The target is a SPOR domain-containing protein, or possibly one domain of it.

Target sequence: MTKYILVLYMCSMLSNNCPSSHYPGYQFETHTSCVEYGYRLAYGTFKNLEEMEEFEQEYIENSKIVVKFECKEINVPKPIVPPAKPKTNA

Starting nanobody, numbered sequentially along its chain: QVQLVESGGGLVQAGGSLRLSCAASGIDIIFYNMAWYRQDPGKQRALVARIHVAFGTSYDDSVKGRFTISRDNAKNTVHLQMNSLKPEDTAVYYCNAEQKGRGLNYWGQGTQVTVSS

In silico complex, binder last:
């Protein structure tokens, strides 16, 4: 079954490098729902970057840090459902 | 105006459970790290559980395995499921919303949890 996972990237627009990525653990049924959530989550992550020791405000500004995201397609195996017992007719 | 309103506190016997709720208005909690703090008389507020925007959850060691923080961004609510309660869990519990990069920090009025032995 096709699902989508959201991956976040911390990128410098000064260097055009994204040296790290993070999978927050969300799965989505559709690409569109993943993208919609991705914009909101990336914004929230950016507003809280200073919780990470390496992201002080001066560094964020000088290195032109942005948070980007990607919605990756994955295939998830269907759950195994045991066969139902036959119904006994009276 | 930003408001965080806690509910679900009360009196419960040891071993019991409570579910605290925090309803937010004036902010969209998806943009905030959300947390529950507790306060004992005469002490500073202490972190109990935190749920980050993207980086999972963290818990004080004394509540790991018994308490679960969760968020419902669509309903703009945060919850603390408190299981296997002990008399030492008795305190006023506060909901907190934080954006560290903006210096934003909001608090609720608190809800009393009392666990009898």
């Amino acid at each position: 079954m096709t699902k989508y996972i959201l991956v976040l990237y911390m990128c410098s627009m000064l260097s055009n490098n994204c040296p790290s990525s993070h999978y927050p653990g969300y799965q989505f049924e559709t690409h569109t729902s993943c993208v919609e959530y991705g914009y909101r989550l990336a914004y929230g992550t950016f507003k809280n970057l200073e919780e990470m020791e390496e992201f002080e405000q001066e560094y964020i500004e000088n290195s032109k840090i942005v948070v980007k995201f990607e919605c990756k397609e994955i295939n998830v195996p269907k759950p195994i459902v045991p066969p139902a017992k036959p119904k006994t007719n009276a | 105006q930003v408001q965080l309103v806690e509910s679900g506190g009360g009196l419960v016997q040891a071993g019991g459970s409570l579910r605290l709720s925090c309803a937010a208005s004036g902010i969209d909690i998806i943009f905030y790290n959300m947390a529950w703090y507790r306060q004992d008389p005469g002490k500073q507020r202490a972190l109990v559980a935190r749920i980050h925007v993207a980086f999972g959850t963290s818990y004080d060691d004394s509540v790991k395995g018994r308490f679960t923080i969760s968020r419902d961004n669509a309903k703009n609510t945060v919850h603390l499921q408190m299981n296997s309660l002990k008399p030492e869990d008795t305190a006023v519990y506060y909901c907190n919303a934080e954006q560290k990069g903006r210096g934003l920090n909001y608090w609720g009025q608190g809800t009393q949890v009392t666990v009898s032995s």

All structures and effects on binding described here come from computer prediction, not from laboratory measurement.

The first trial makes the binder mutation Arg102Trp in CDR3, and the modelled interaction gets weaker. Arg102 lies against the target's Lys47, bringing like charges close together. Tryptophan removes that charge, yet the variant has no reliable pose. Its rigid double ring may be too bulky here, so the starting design remains the running best.

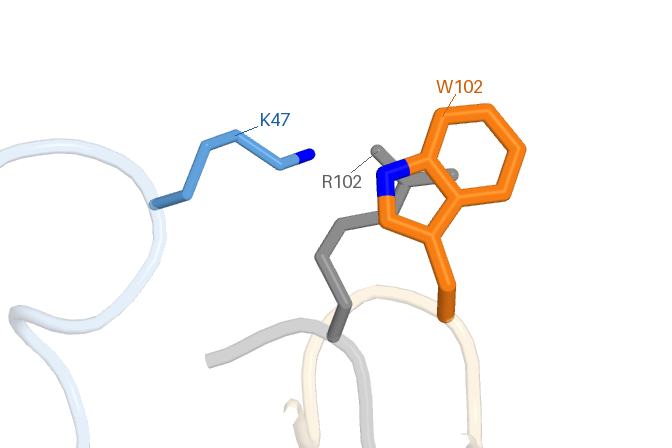
Arg102Trp beside Lys47, with the old side chain in gray, the new one in orange and target residues in blue. Each close-up shows one of several predicted models, with close polar atoms joined by dashes; the text follows the consensus of the predictions, so the two can differ.

Lys100Gly, also in CDR3, leaves the modelled interface essentially unchanged. Lys100 rests on the target's Glu51 and hydrogen-bonds through its backbone to Asn48. Glycine gives up the packing but keeps the bond, suggesting that the main chain matters more here than the side chain. Lysine stays.

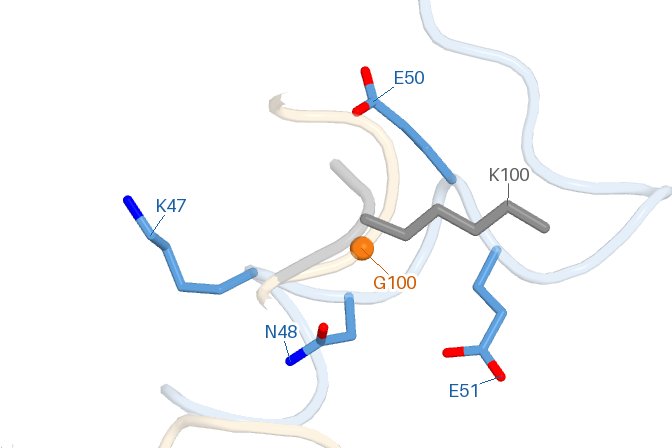
Lys100Gly with the target's Lys47, Asn48, Glu50 and Glu51.

The neighbouring mutation Gln99Asn is predicted to be damaging. Gln99 packs against the target's Lys47, whereas the asparagine variant cannot be placed with confidence. The amide is the same but the side chain is one methylene shorter, so reach may be what is lost.

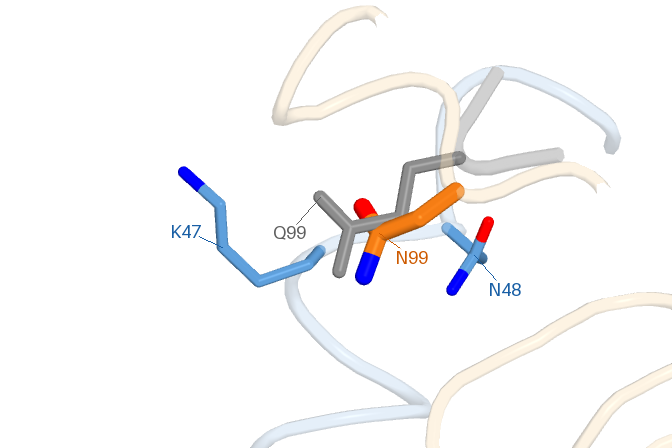
Gln99Asn with the target's Lys47 and Asn48.

With Tyr32Asp in CDR1, the modelled interface deteriorates. Tyr32 only grazes the target's Asn48, so its contacts with the target hardly explain why the pose becomes uncertain. The ring may instead help to shape the binder's own loop.

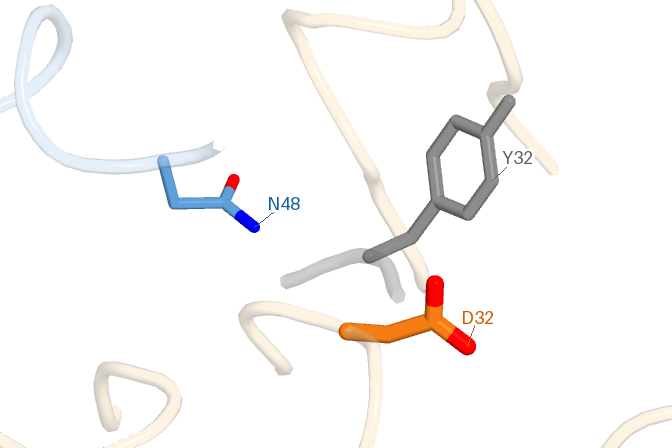
Tyr32Asp near the target's Asn48.

Glu98Leu, in CDR3, makes the modelled interaction stronger. The glutamate has only a glancing contact with the target's Asn48, while leucine packs against Glu51. The binder's Lys100 also gains packing on the target's Glu50 and a hydrogen bond to its backbone. Replacing a negative charge with a nonpolar surface plausibly suits this acidic stretch of helix. The variant becomes the running best.

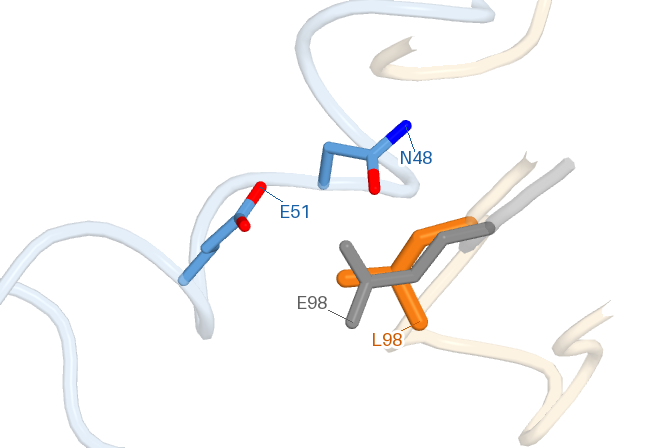
Glu98Leu with the target's Asn48 and Glu51.

Phe31Ile, in CDR1, weakens the modelled interaction and is not kept. Both residues lie against Arg40, Tyr43 and Gly44 on the target helix, but the backbone hydrogen bond from position 31 to the target's Asn48 disappears with isoleucine. A flat ring may settle over the glycine better than a branched side chain, holding the loop where that bond can form.

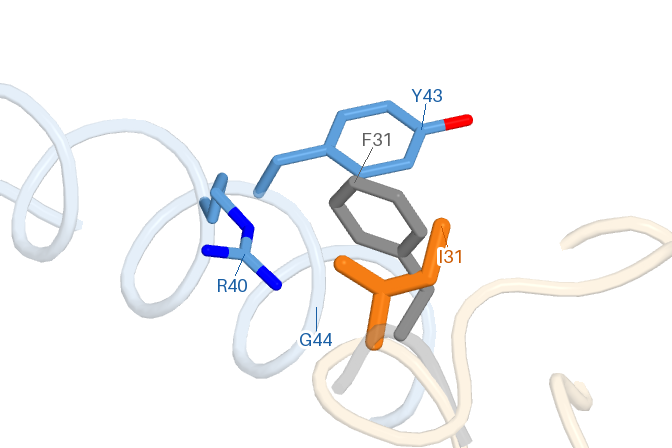
Phe31Ile against the target's Arg40, Tyr43 and Gly44.

Lys100Leu is predicted to be severely damaging. In the running best, Lys100 packs on the target's Glu50 and Glu51 and hydrogen-bonds to Asn48 and the Glu50 backbone. Leucine yields no dependable pose. Since glycine was tolerated, albeit before Leu98 arrived, lost charge alone is an unconvincing explanation. A branched, hydrophobic group may fit poorly beside the glutamates.

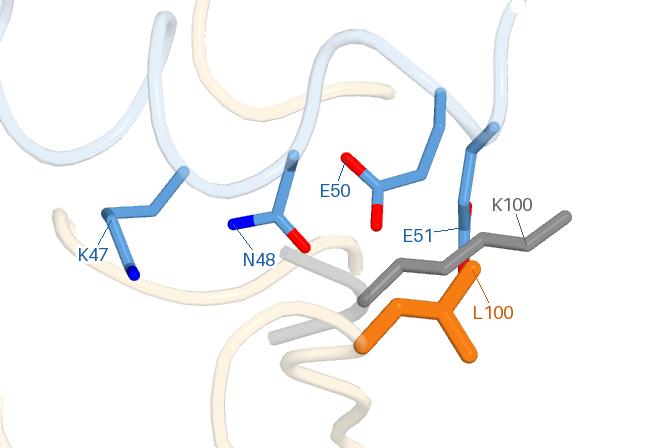
Lys100Leu with the target's Lys47, Asn48, Glu50 and Glu51.

Under Tyr32Trp, the modelled interface deteriorates sharply. The tyrosine's faint contact with the target's Asn48 again explains little, and the variant's placement is uncertain. With both a small acid and a larger aromatic faring badly, the CDR1 loop may depend on tyrosine's particular size and shape.

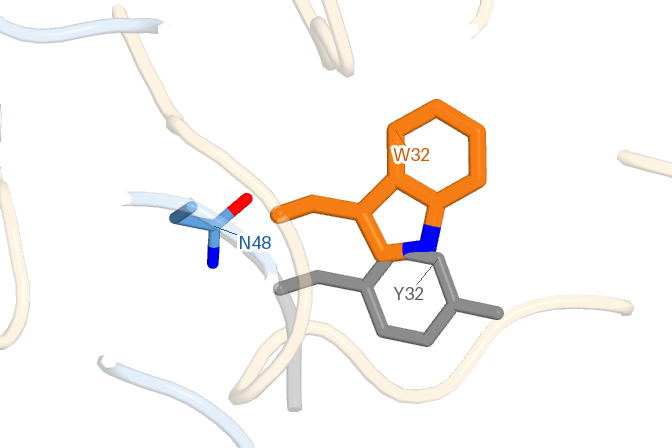
Tyr32Trp near the target's Asn48.

Ala54Pro, in CDR2, makes the modelled interaction much weaker. Ala54 touches the target's Leu41 and forms a backbone hydrogen bond with His22 on a target strand. No convincing pose emerges with proline, which lacks an amide hydrogen and restricts the backbone. Either property could disturb that bond.

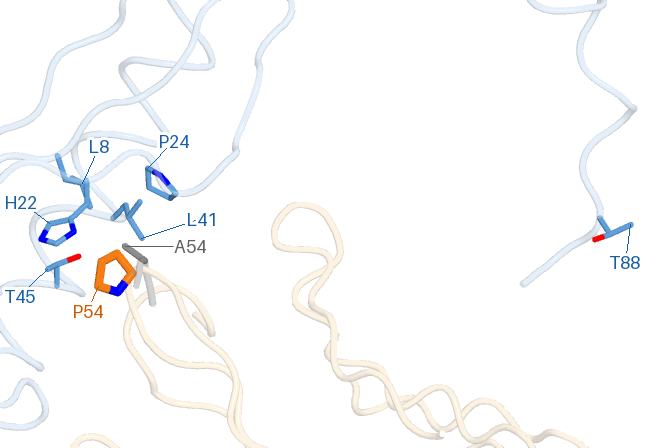
Ala54Pro among the target's Leu8, His22, Pro24, Leu41, Thr45 and Thr88.

At the same position, Ala54Gly is predicted to be highly damaging, again with no secure pose. Glycine could still make the backbone bond, but it loosens the loop and has no methyl group to set against the target's Leu41. Together, the two results suggest a need for a small side chain on a backbone that is neither locked nor too free.

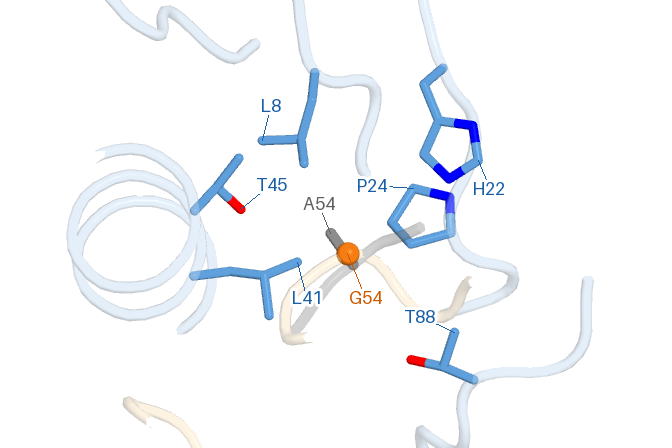
Ala54Gly, laid onto the earlier design's pose, among the target's Leu8, His22, Pro24, Leu41, Thr45 and Thr88.

The CDR1 mutation Asn33Pro greatly weakens the modelled interaction. Asn33 sits against the target's Asn48 and Glu51 and hydrogen-bonds to the latter. Proline cannot donate such a bond and may also distort the chain, either of which could account for the ill-defined pose.

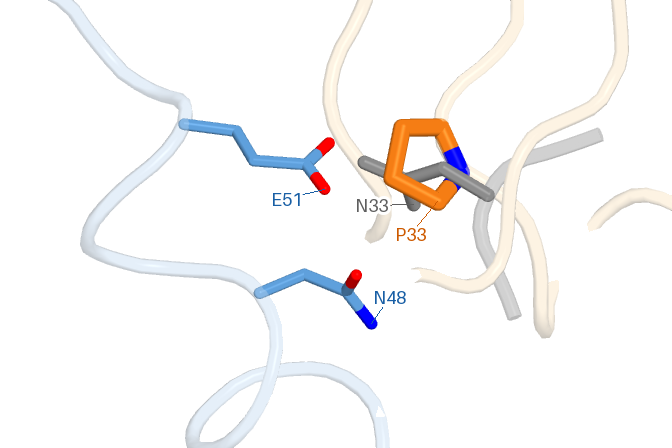
Asn33Pro with the target's Asn48 and Glu51.

With Val53Asp in CDR2, the modelled interface deteriorates markedly. Valine covers the target's Leu41 and Gly44, a nonpolar patch on the helix. The aspartate variant finds no trustworthy pose, probably because a carboxylate there would have to shed water without gaining a charged partner.

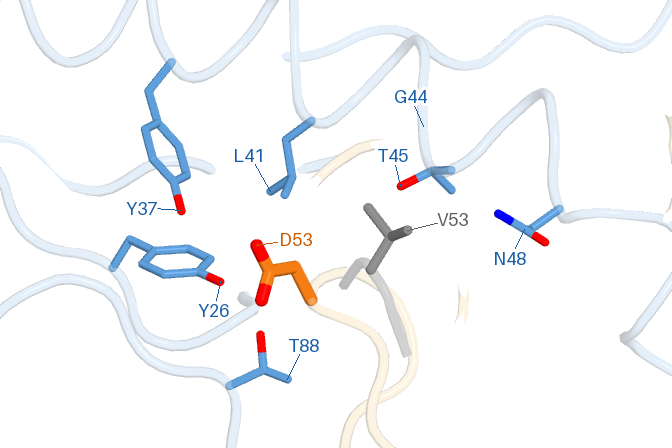
Val53Asp, laid onto the earlier design's pose, with the target's Tyr26, Tyr37, Leu41, Gly44, Thr45, Asn48 and Thr88.

Arg50Lys, in CDR2, is predicted to be advantageous. Arginine both packs on the target's Glu51 and forms a salt bridge with it, while lysine keeps only the salt bridge. Elsewhere, the binder's Leu98 gains a backbone hydrogen bond to Asn48, Asn33 stops packing on Glu51, and Lys100 loses its bond to the Glu50 backbone. This mixed exchange does not clearly explain the gain, though the slimmer lysine may let its neighbours settle better. Lys50 joins Leu98 in the running best.

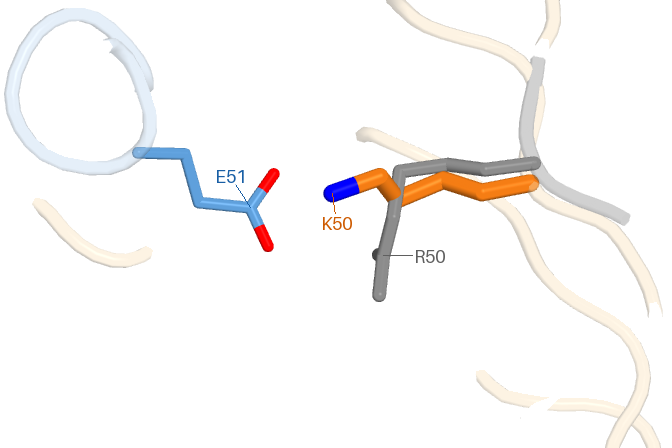
Arg50Lys beside the target's Glu51.

With Arg102Ser, the modelled interface improves. In the running best, Arg102 hydrogen-bonds to the target's Tyr43 and lies against Lys47. Serine trades these contacts for a hydrogen bond to Lys47. Tryptophan also removed the positive charge and fared worse, so the benefit probably comes from being small and polar as well as neutral. Ser102 is carried forward with Lys50 and Leu98.

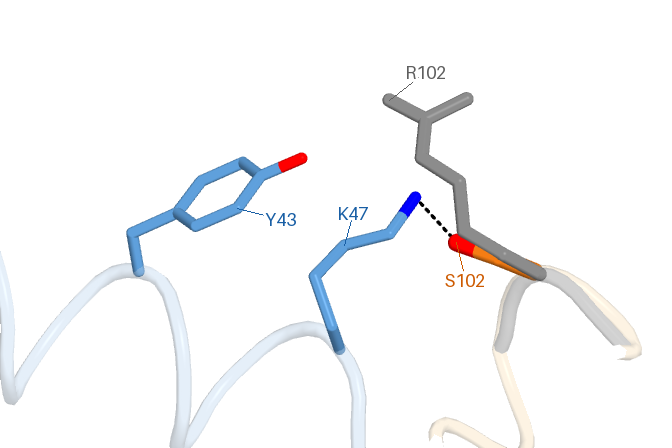
Arg102Ser with the target's Tyr43 and Lys47.

Val53Ile makes the modelled interaction weaker, and valine is retained. Isoleucine still covers the target's Leu41 and Gly44 and also reaches Asn48, while the binder's Ala54 picks up a contact with Pro24. However, Phe31 loses its backbone hydrogen bond to Asn48. The extra carbon may shift the loops out of register, so this site seems to require a close fit as well as nonpolar character.

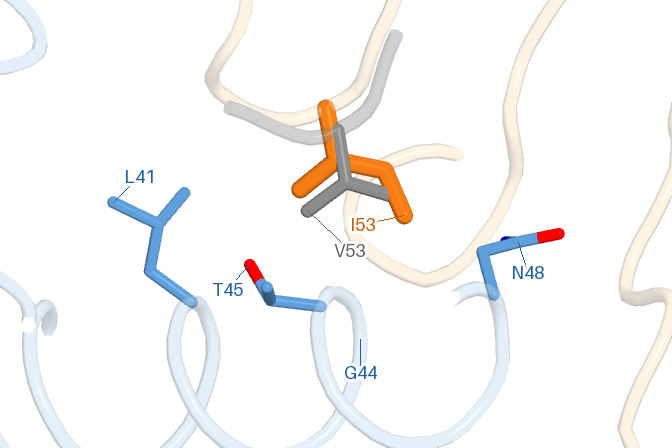
Val53Ile with the target's Leu41, Gly44, Thr45 and Asn48.

Ile30Tyr, in CDR1, is predicted to be very damaging. Isoleucine nestles against the target's Tyr37, Arg40 and Leu41. Tyrosine keeps the first two and adds a hydrogen bond to the Tyr37 backbone, and the binder's Lys100 regains its bond to the Glu50 backbone. But the Leu41 contact goes, and the adjacent Phe31 loses both its packing on Gly44 and its bond to Asn48. The larger ring appears to displace CDR1, at a cost the new bonds do not repay.

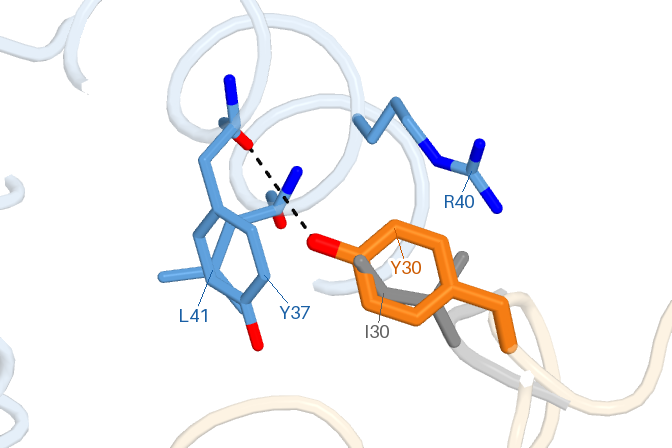
Ile30Tyr against the target's Tyr37, Arg40 and Leu41.

With Phe55Ser in CDR2, the modelled interface deteriorates. The phenyl ring contacts the target's Met10, His22, Thr45 and Met52, spanning strand, helix and loop. Serine offers a hydrogen bond to Tyr26 instead, and the binder's Ala54 slips off Leu41. A polar contact is probably a poor substitute for such broad packing, and phenylalanine stays.

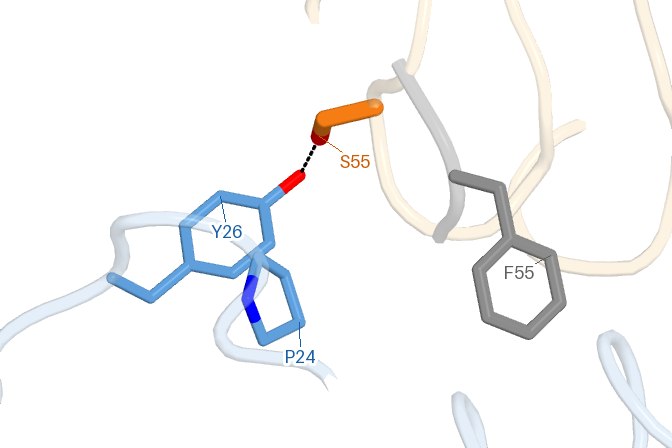
Phe55Ser with the target's Pro24 and Tyr26, the old binder laid onto the new pose.

The best design overall carries Arg50Lys, Glu98Leu and Arg102Ser. Its modelled interaction is far stronger than that of the starting nanobody, and its interface is predicted with confidence.

Final sequence: QVQLVESGGGLVQAGGSLRLSCAASGIDIIFYNMAWYRQDPGKQRALVAKIHVAFGTSYDDSVKGRFTISRDNAKNTVHLQMNSLKPEDTAVYYCNALQKGSGLNYWGQGTQVTVSS

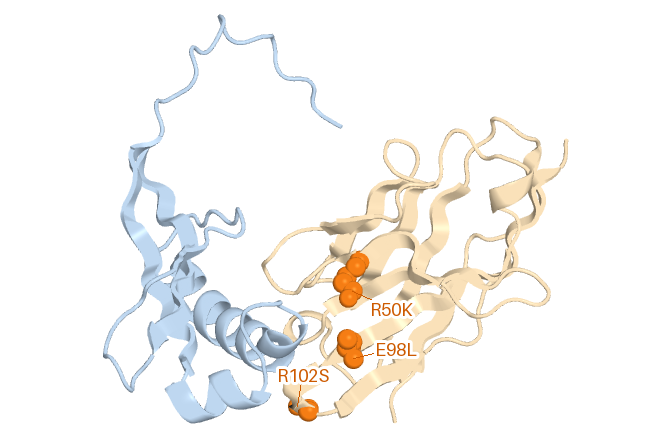
The whole final complex, with the target in pale blue, the binder in pale orange and side chains that differ from the start as orange spheres.

Against this target, the predictions favor a binder that follows the helical surface from Tyr37 to Glu51. Its nonpolar part is best covered by closely fitted binder side chains: isoleucine at 30, a flat aromatic at 31, valine at 53 and alanine at 54, with Phe55 reaching towards the target's Met10 and Met52. The binder's Asp28 pairs with Arg40 and its framework Asn73 hydrogen-bonds to Tyr37, though neither was varied.

At the polar end, the predictions favor surrounding the target's Glu51 with the binder's Lys50 for a salt bridge, Asn33 for a hydrogen bond and Leu98 for packing. The target's Lys47 is best met by glutamine at 99 and a small, neutral, polar residue at 102. Backbone hydrogen bonds run from binder positions 31 and 100 to Asn48, from 54 to His22 and from 101 to Lys47. The one from Phe31 seems especially worth preserving, since its loss accompanies several weaker predictions.

The models disfavor extra bulk at binder positions 30, 53 and 102, an acid at 53 or 98, proline at 33 or 54, glycine at 54, leucine at 100, and shorter side chains at 55 or 99. They also favor keeping Tyr32, despite its slight contact with the target. Throughout, an added contact is expected to help only if the surrounding fit survives it.